Substitutions in a minibinder against an Echinacea death domain-containing protein

The target was a death domain-containing protein from Echinacea, possibly a single domain of it: MAGPAEQDFDEILNRVAEDVTNESHIGNLGKALGFRQGPVSNYIKSNFRFGSVTSQGTLQMLRDWNQRTGRTGQGEMLREALIKANLQTVADDHLLTFGLCAPQTLQSTQPQPDPNLFVTENQIMHIARNLLSDFYSPLANALGFQYAEYENIKRKHLLDIKESTLEILHIWKQRSGGEHVVLEGALRQAECGRLAFTYKEA

The starting binder had 72 residues: GLSPRQRRYREVRRRRQRAARAIGRAVARYLALKKAHRGKLSAEQIQRFRARMAPLNGRYERLEAETRRLAA

Backbone model:
Amino acid sequence: MAGPAEQDFDEILNRVAEDVTNESHIGNLGKALGFRQGPVSNYIKSNFRFGSVTSQGTLQMLRDWNQRTGRTGQGEMLREALIKANLQTVADDHLLTFGLCAPQTLQSTQPQPDPNLFVTENQIMHIARNLLSDFYSPLANALGFQYAEYENIKRKHLLDIKESTLEILHIWKQRSGGEHVVLEGALRQAECGRLAFTYKEA
Amino acid sequence: GLSPRQRRYREVRRRRQRAARAIGRAVARYLALKKAHRGKLSAEQIQRFRARMAPLNGRYERLEAETRRLAA
Repeated sequence: MAGPAEQDFDEILNRVAEDVTNESHIGNLGKALGFRQGPVSNYIKSNFRFGSVTSQGTLQMLRDWNQRTGRTGQGEMLREALIKANLQTVADDHLLTFGLCAPQTLQSTQPQPDPNLFVTENQIMHIARNLLSDFYSPLANALGFQYAEYENIKRKHLLDIKESTLEILHIWKQRSGGEHVVLEGALRQAECGRLAFTYKEA
Repeated sequence: GLSPRQRRYREVRRRRQRAARAIGRAVARYLALKKAHRGKLSAEQIQRFRARMAPLNGRYERLEAETRRLAA
């Protein structure tokens, strides 16, 4: 299941879909999102099942678009597509904050970062399995966690260092993206030098 | 007293600890920069950090390897 931030954006998609059920609006939005006419027609048909108008087809179109587009700049792109489709009111009702704070990736001339720059779930698991208990606090501190944060996590897991380290690393990855160069530096700062070069083999 | 090997081990370990602190300062500055930009840095900013970390990591690795040799 997706994390809280992914669930929050999917809720936005649902709210937008509830306001976009007119066939003409769905058509315009699908075109602005880059769909061909055939798939859009299928999404429209899905809204008109069982003798009533629903938002299920529109929601599926938005979810398919979101999976294809990924997470970078997704709110701003959806807002722009709604505006192009003459759905400014819908964009303002659900996506206003994305118009006020444009993401750097949409306004940047730089390409998206290489995904190989980011740690994997297997690598996180490897660190958690191999981290000795004395290094939990130094590692959490090196990754920018406050004392109260990482001690509360440790108490939550009844001092289980594996589970605590897993949670620290998952929060860090969600919070700041999970870049290898940061984790390597944090591991070395914590004097876990062996893990700093071996975890990538996982 | 300490043997010559033991004295060298302690000196190399101290230098490794200093290298680790330099890494820590660079990482802390980078994390602060990311927080200031809501986690969204340009590719140039990311590449600049990577370029800064490479010699720091290299120095740490050399000192760690020597520490292991001296401890064996």

The binder laid two helices across a mostly helical site. Its I23, V27, F49 and M53 covered a patch formed by target V181, V182 and G185, while N57, Y60 and E61 gathered around target R188. Polar contacts flanked this core, with binder Y30 and K34 engaging target E179, and binder R16 and Y60 engaging target E191. All structures and binding effects here are predictions, and experiments might show something different. Each candidate was made from the parent, meaning the best design up to that point.

The first candidate carried V27->E/H37->N in helix 1, and computed binding went down. Binder V27 had rested against target G185, H37 had no stable partner, and the variant could not be placed reliably. Burying a carboxylate against a nonpolar patch was the likelier problem, although the two substitutions were not separated.

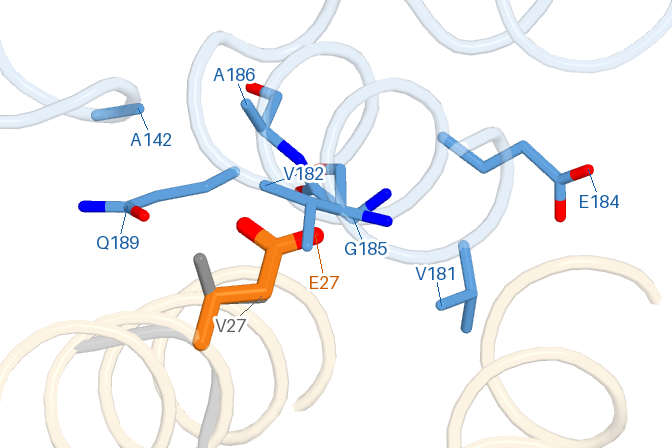
V27->E near target V181, V182 and G185, with the old side chain gray, the new one orange and target residues blue. These views use one predicted model apiece and draw its polar contacts as dashes; some don't hold up in repeat predictions, and the text doesn't count them.

L31->N, also in helix 1, was predicted to destabilize the complex. The leucine had touched target L143, and with asparagine no dependable binding mode emerged. A small polar amide was probably a poor replacement in a leucine-to-leucine contact.

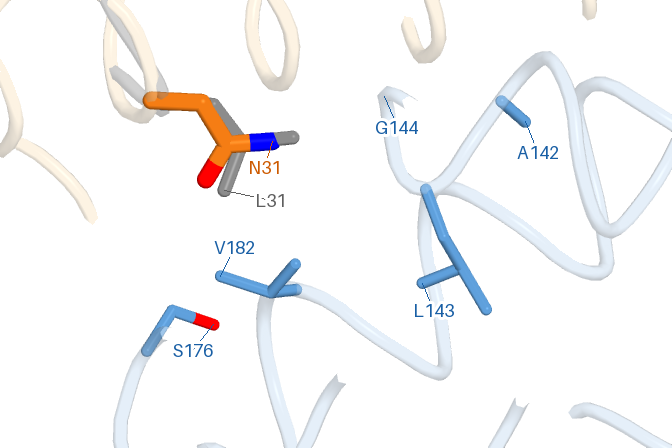
L31->N beside target L143, S176 and V182.

With R50->M/E61->D in helix 2, predicted affinity rose sharply, and this candidate became the parent. Binder R50 had only grazed target L117 and V181, whereas methionine settled against both. Binder D61 kept the salt bridge to target R188 without the glutamate's packing, and binder N57 lost its hydrogen bond to that arginine. A better hydrophobic match at position 50 is a plausible explanation, but neither substitution was tested alone.

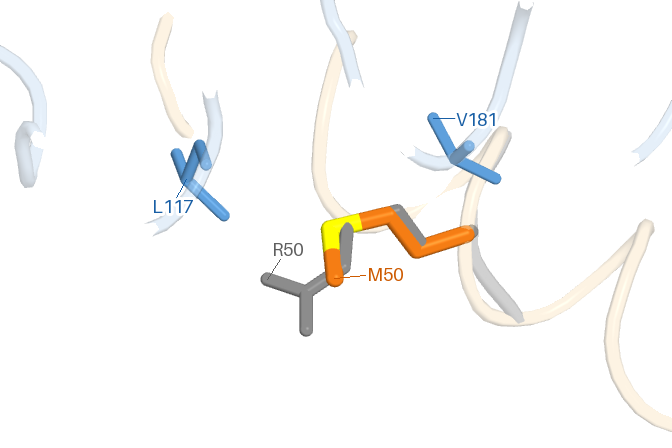
R50->M with target L117 and V181.

A43->P in helix 2 left computed binding about the same and was not kept. The alanine had no persistent contact, and proline merely brushed target P111, which suggests a position peripheral to the interface.

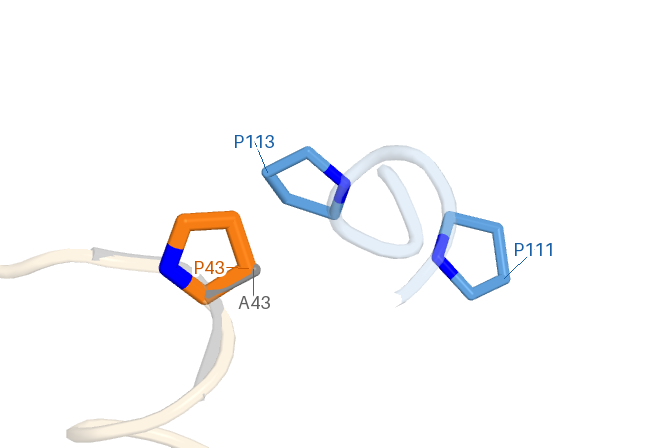
A43->P near target P111 and P113.

E64->L, farther along helix 2, was computed to be favorable and was carried forward. The glutamate had made no lasting contact, but leucine lay against target G193 as the binder shifted. Glycine leaves the backbone accessible, and a nonpolar side chain probably covered that loop surface better.

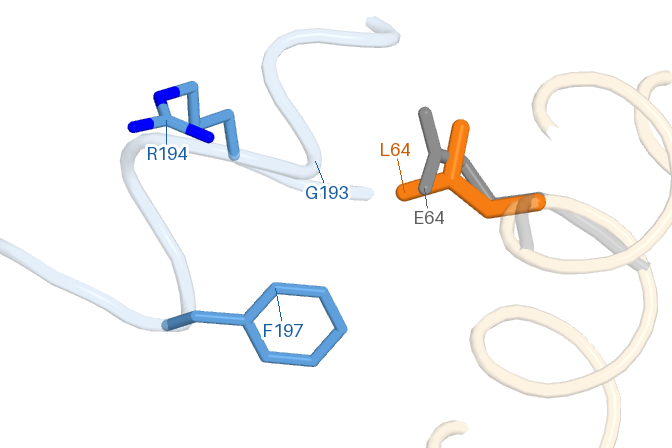
E64->L beside target G193, R194 and F197.

The M50->Y candidate was predicted to bind more weakly. Tyrosine kept the methionine's contacts with target L117 and V181 and added a hydrogen bond to target E179, while binder F49 reached target V182. These gains do not explain the decline. The binder did move, so the rigid ring may have fitted less comfortably than flexible methionine.

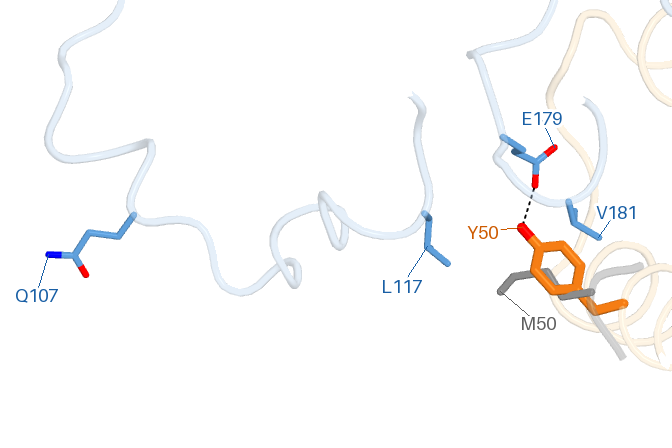
M50->Y among target L117, E179 and V181.

G24->S in helix 1 sent computed binding down steeply. The glycine had sat just within reach of target Q189, and the serine variant had no trustworthy placement. The helix may approach the target too closely here to admit even a small side chain.

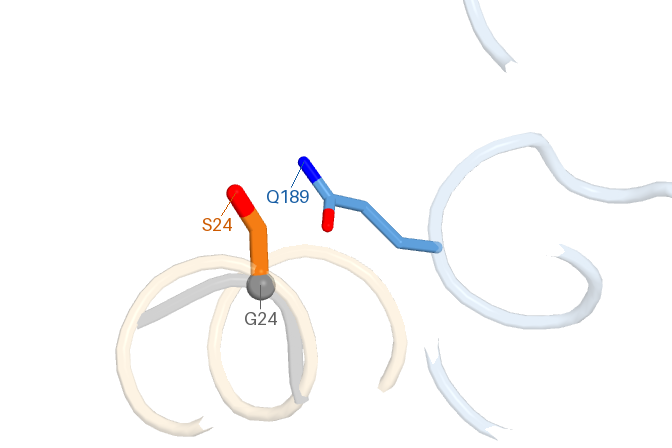
G24->S opposite target Q189.

E44->L/R52->W in helix 2 made no appreciable difference to predicted affinity, and the parent stayed. Neither original residue had held the target, nor did the new leucine. Tryptophan met target R79, L96 and G99, and in the shifted complex binder R29 reached target T97 while binder L31 left target L143. The gains and the loss may have cancelled.

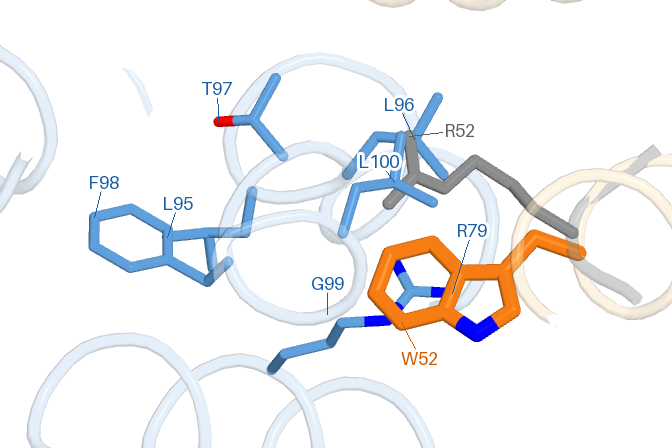
R52->W near target R79, L96 and G99.

Q17->M/A51->I, with a substitution in each helix, was computed to be unfavorable. Methionine skimmed target E191 much as glutamine had, and binder position 51 stayed without a regular partner. The binder shifted and its A20 lost contact with target Q189, but the local contacts do not show which substitution was responsible.

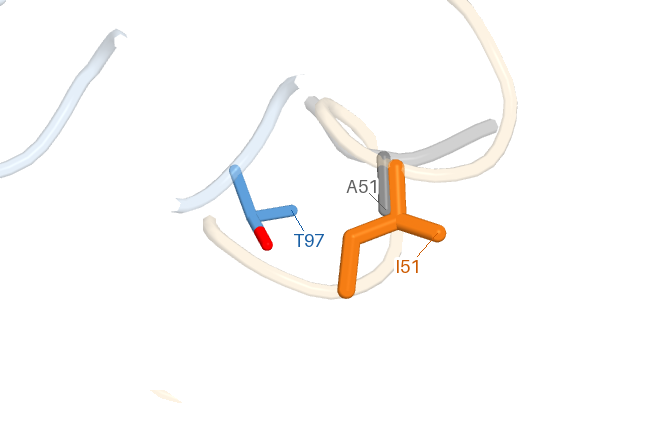
A51->I with target T97.

After K34->L in helix 1, computed binding was essentially unchanged, and the lysine was retained. It had formed a salt bridge with target E179 and a hydrogen bond to the backbone of target S176, whereas leucine, in a shifted complex, scarcely reached S176. Those polar bonds apparently contributed little overall, perhaps because water competes well for such groups.

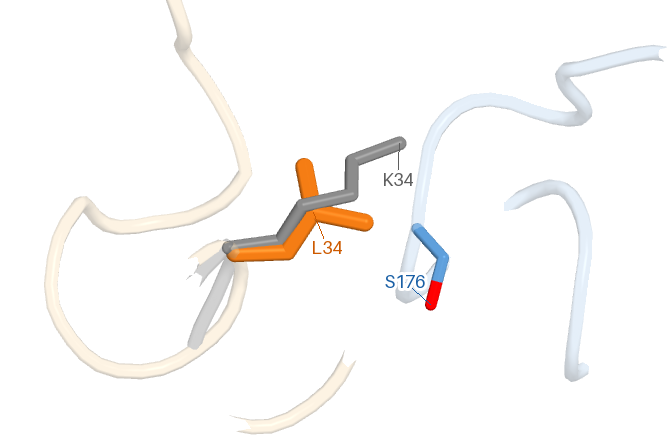
K34->L next to target S176.

Predicted affinity fell with N57->S in helix 2. Asparagine had leaned on target R188, and serine kept that contact and added a hydrogen bond to it. However, the binder moved and its A20 parted from target Q189. The smaller side chain may have filled this space less well, at a cost the hydrogen bond did not repay.

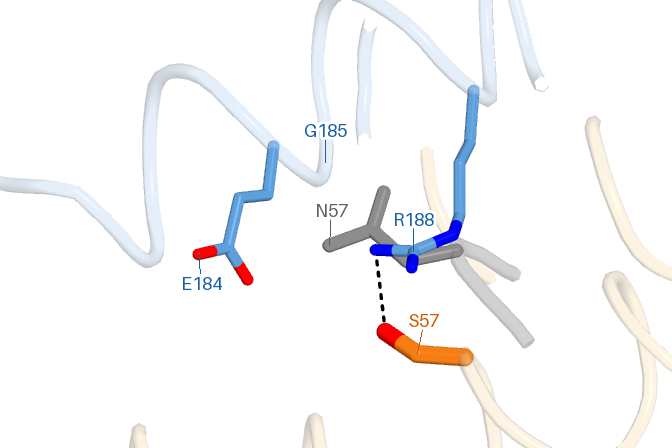
N57->S facing target E184, G185 and R188.

M53->Y, a turn earlier in that helix, was predicted to destabilize the complex severely. Tyrosine preserved the methionine's contact with target V181 and hydrogen-bonded to target E184 and the backbone of V181 and G185. The cost appeared in helix 1: binder V27 slid from target G185 to V182, binder Y30 and L31 lost target V182 and L143 respectively, and binder R25 approached the like charge of target R15. The ring probably levered the binder out of its seat.

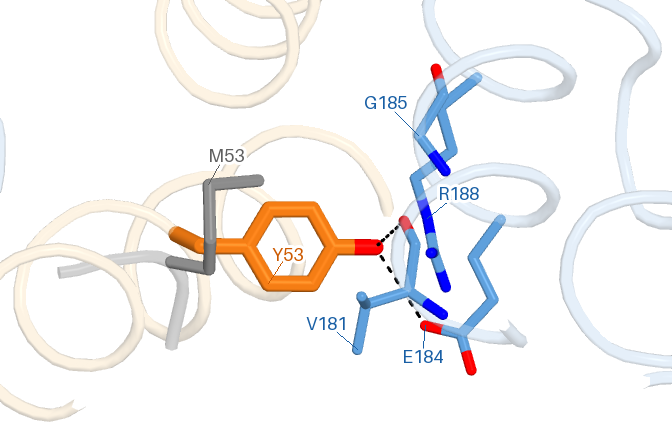
M53->Y against target V181, E184 and G185.

The G24->N candidate was predicted to bind far more weakly. Where glycine had lightly touched target Q189, asparagine left the binder without a credible docked position. Together with the serine result, this suggests that there was little room for a side chain.

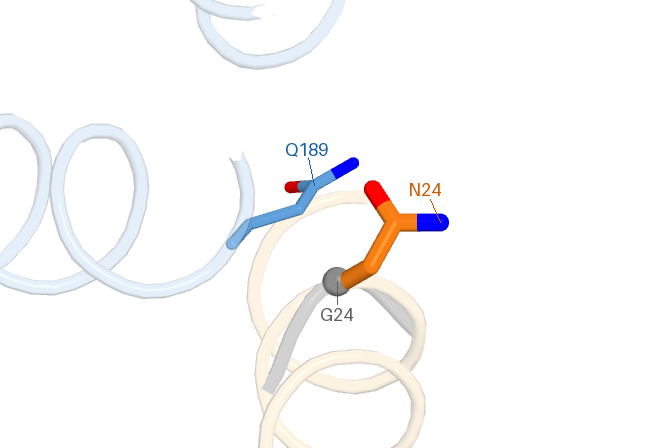
G24->N near target Q189.

Y60->F in helix 2 was computed to be strongly unfavorable. The ring still lay against target R188, but the hydrogen bond to target E191 was gone, and the binder shifted, taking its A20 away from target Q189. Since only a hydroxyl had been removed, that bond probably helped to fix the binder's orientation.

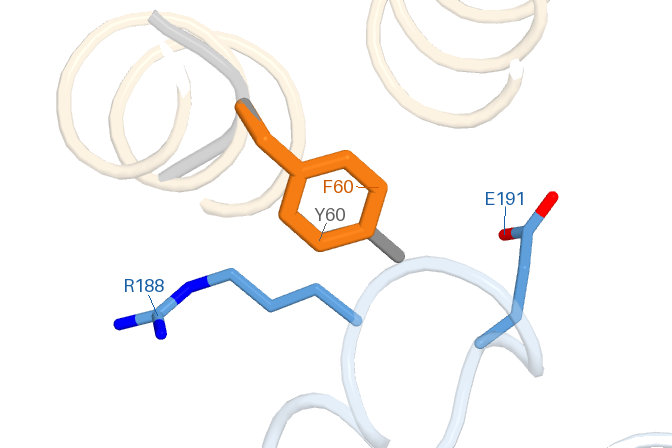
Y60->F with target R188 and E191.

With R16->D in helix 1, computed binding dropped a long way. Arginine had formed a salt bridge with target E191, while aspartate found no partner. In the displaced binder, Y60 also lost its hydrogen bond to target E191, and A20 lost target Q189. A short acidic residue facing a glutamate seems to have undone this whole polar anchor.

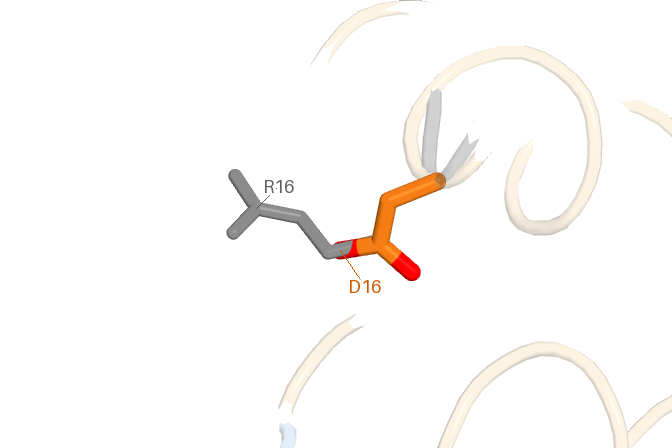
R16->D on the binder, with no target residue close enough to be drawn.

Q17->F lowered predicted affinity. Phenylalanine pressed against target E191, which glutamine had hardly reached. Crowding a charged group with a nonpolar side chain may be costly, a reading compatible with the earlier candidate that carried methionine here.

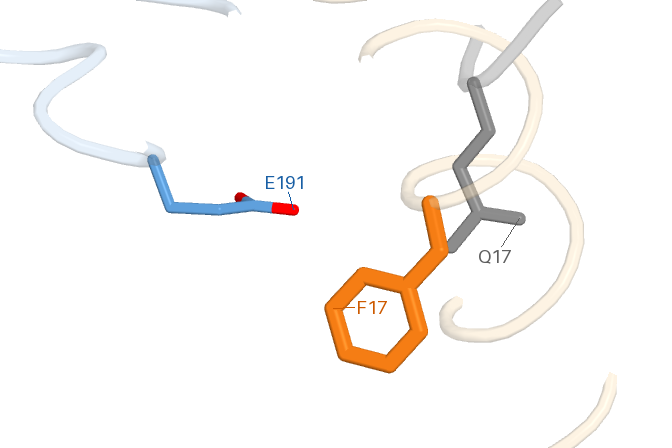
Q17->F beside target E191.

N57->Y was predicted to stabilize the complex and was kept. Asparagine had contacted only target R188, but tyrosine spread over target E184, G185 and R188 and hydrogen-bonded to the backbone of target V181 and G185. The binder adjusted, bringing its L64 against target R194. Considering the serine result too, this position seems to have had space that a larger residue could fill.

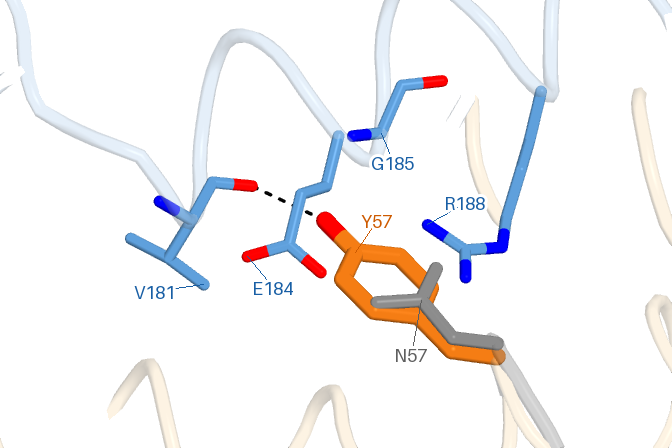
N57->Y among target V181, E184, G185 and R188.

That candidate was the best overall, carrying R50->M/N57->Y/E61->D/E64->L, and it was predicted to bind far more tightly than the start. Its sequence was: GLSPRQRRYREVRRRRQRAARAIGRAVARYLALKKAHRGKLSAEQIQRFMARMAPLYGRYDRLLAETRRLAA

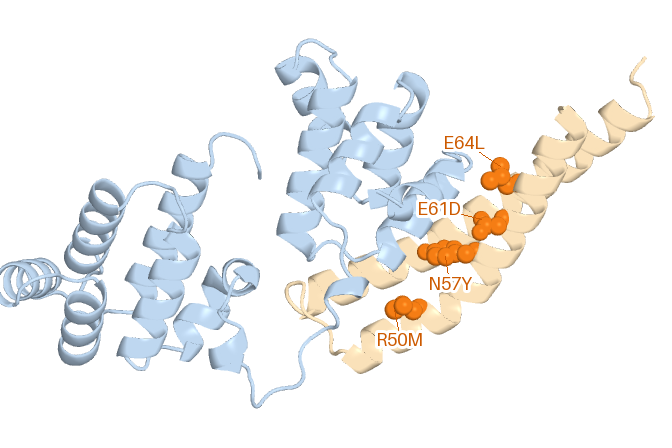
The final complex, with the target pale blue, the binder pale orange and the side chains that differ from the start as orange spheres.

The predictions favor a binder that covers target V181, V182 and G185 with well-fitted nonpolar side chains, here I23, V27, L31, F49 and M53. They favor extending that cover with leucine at binder position 64 over target G193 and tyrosine at 57, where its hydroxyl can reach the target backbone. Methionine at binder position 50, against target L117 and V181, and aspartate at 61, paired with target R188, are favored as a pair. Target E191 appears to be the main polar anchor, calling for arginine at binder position 16 and tyrosine at 60. Binder Y30 and K34 engage target E179, although the lysine appears replaceable.

The predictions argue for keeping glycine at binder position 24 and for avoiding an acid at 16 and probably 27, asparagine at 31, serine at 57, bulky nonpolar residues at 17, and tyrosine at 50 or 53. Extra hydrogen bonds alone did not raise computed binding: tyrosine reached the same target backbone from positions 53 and 57, but was favored only where helix 1 kept its hold on the target.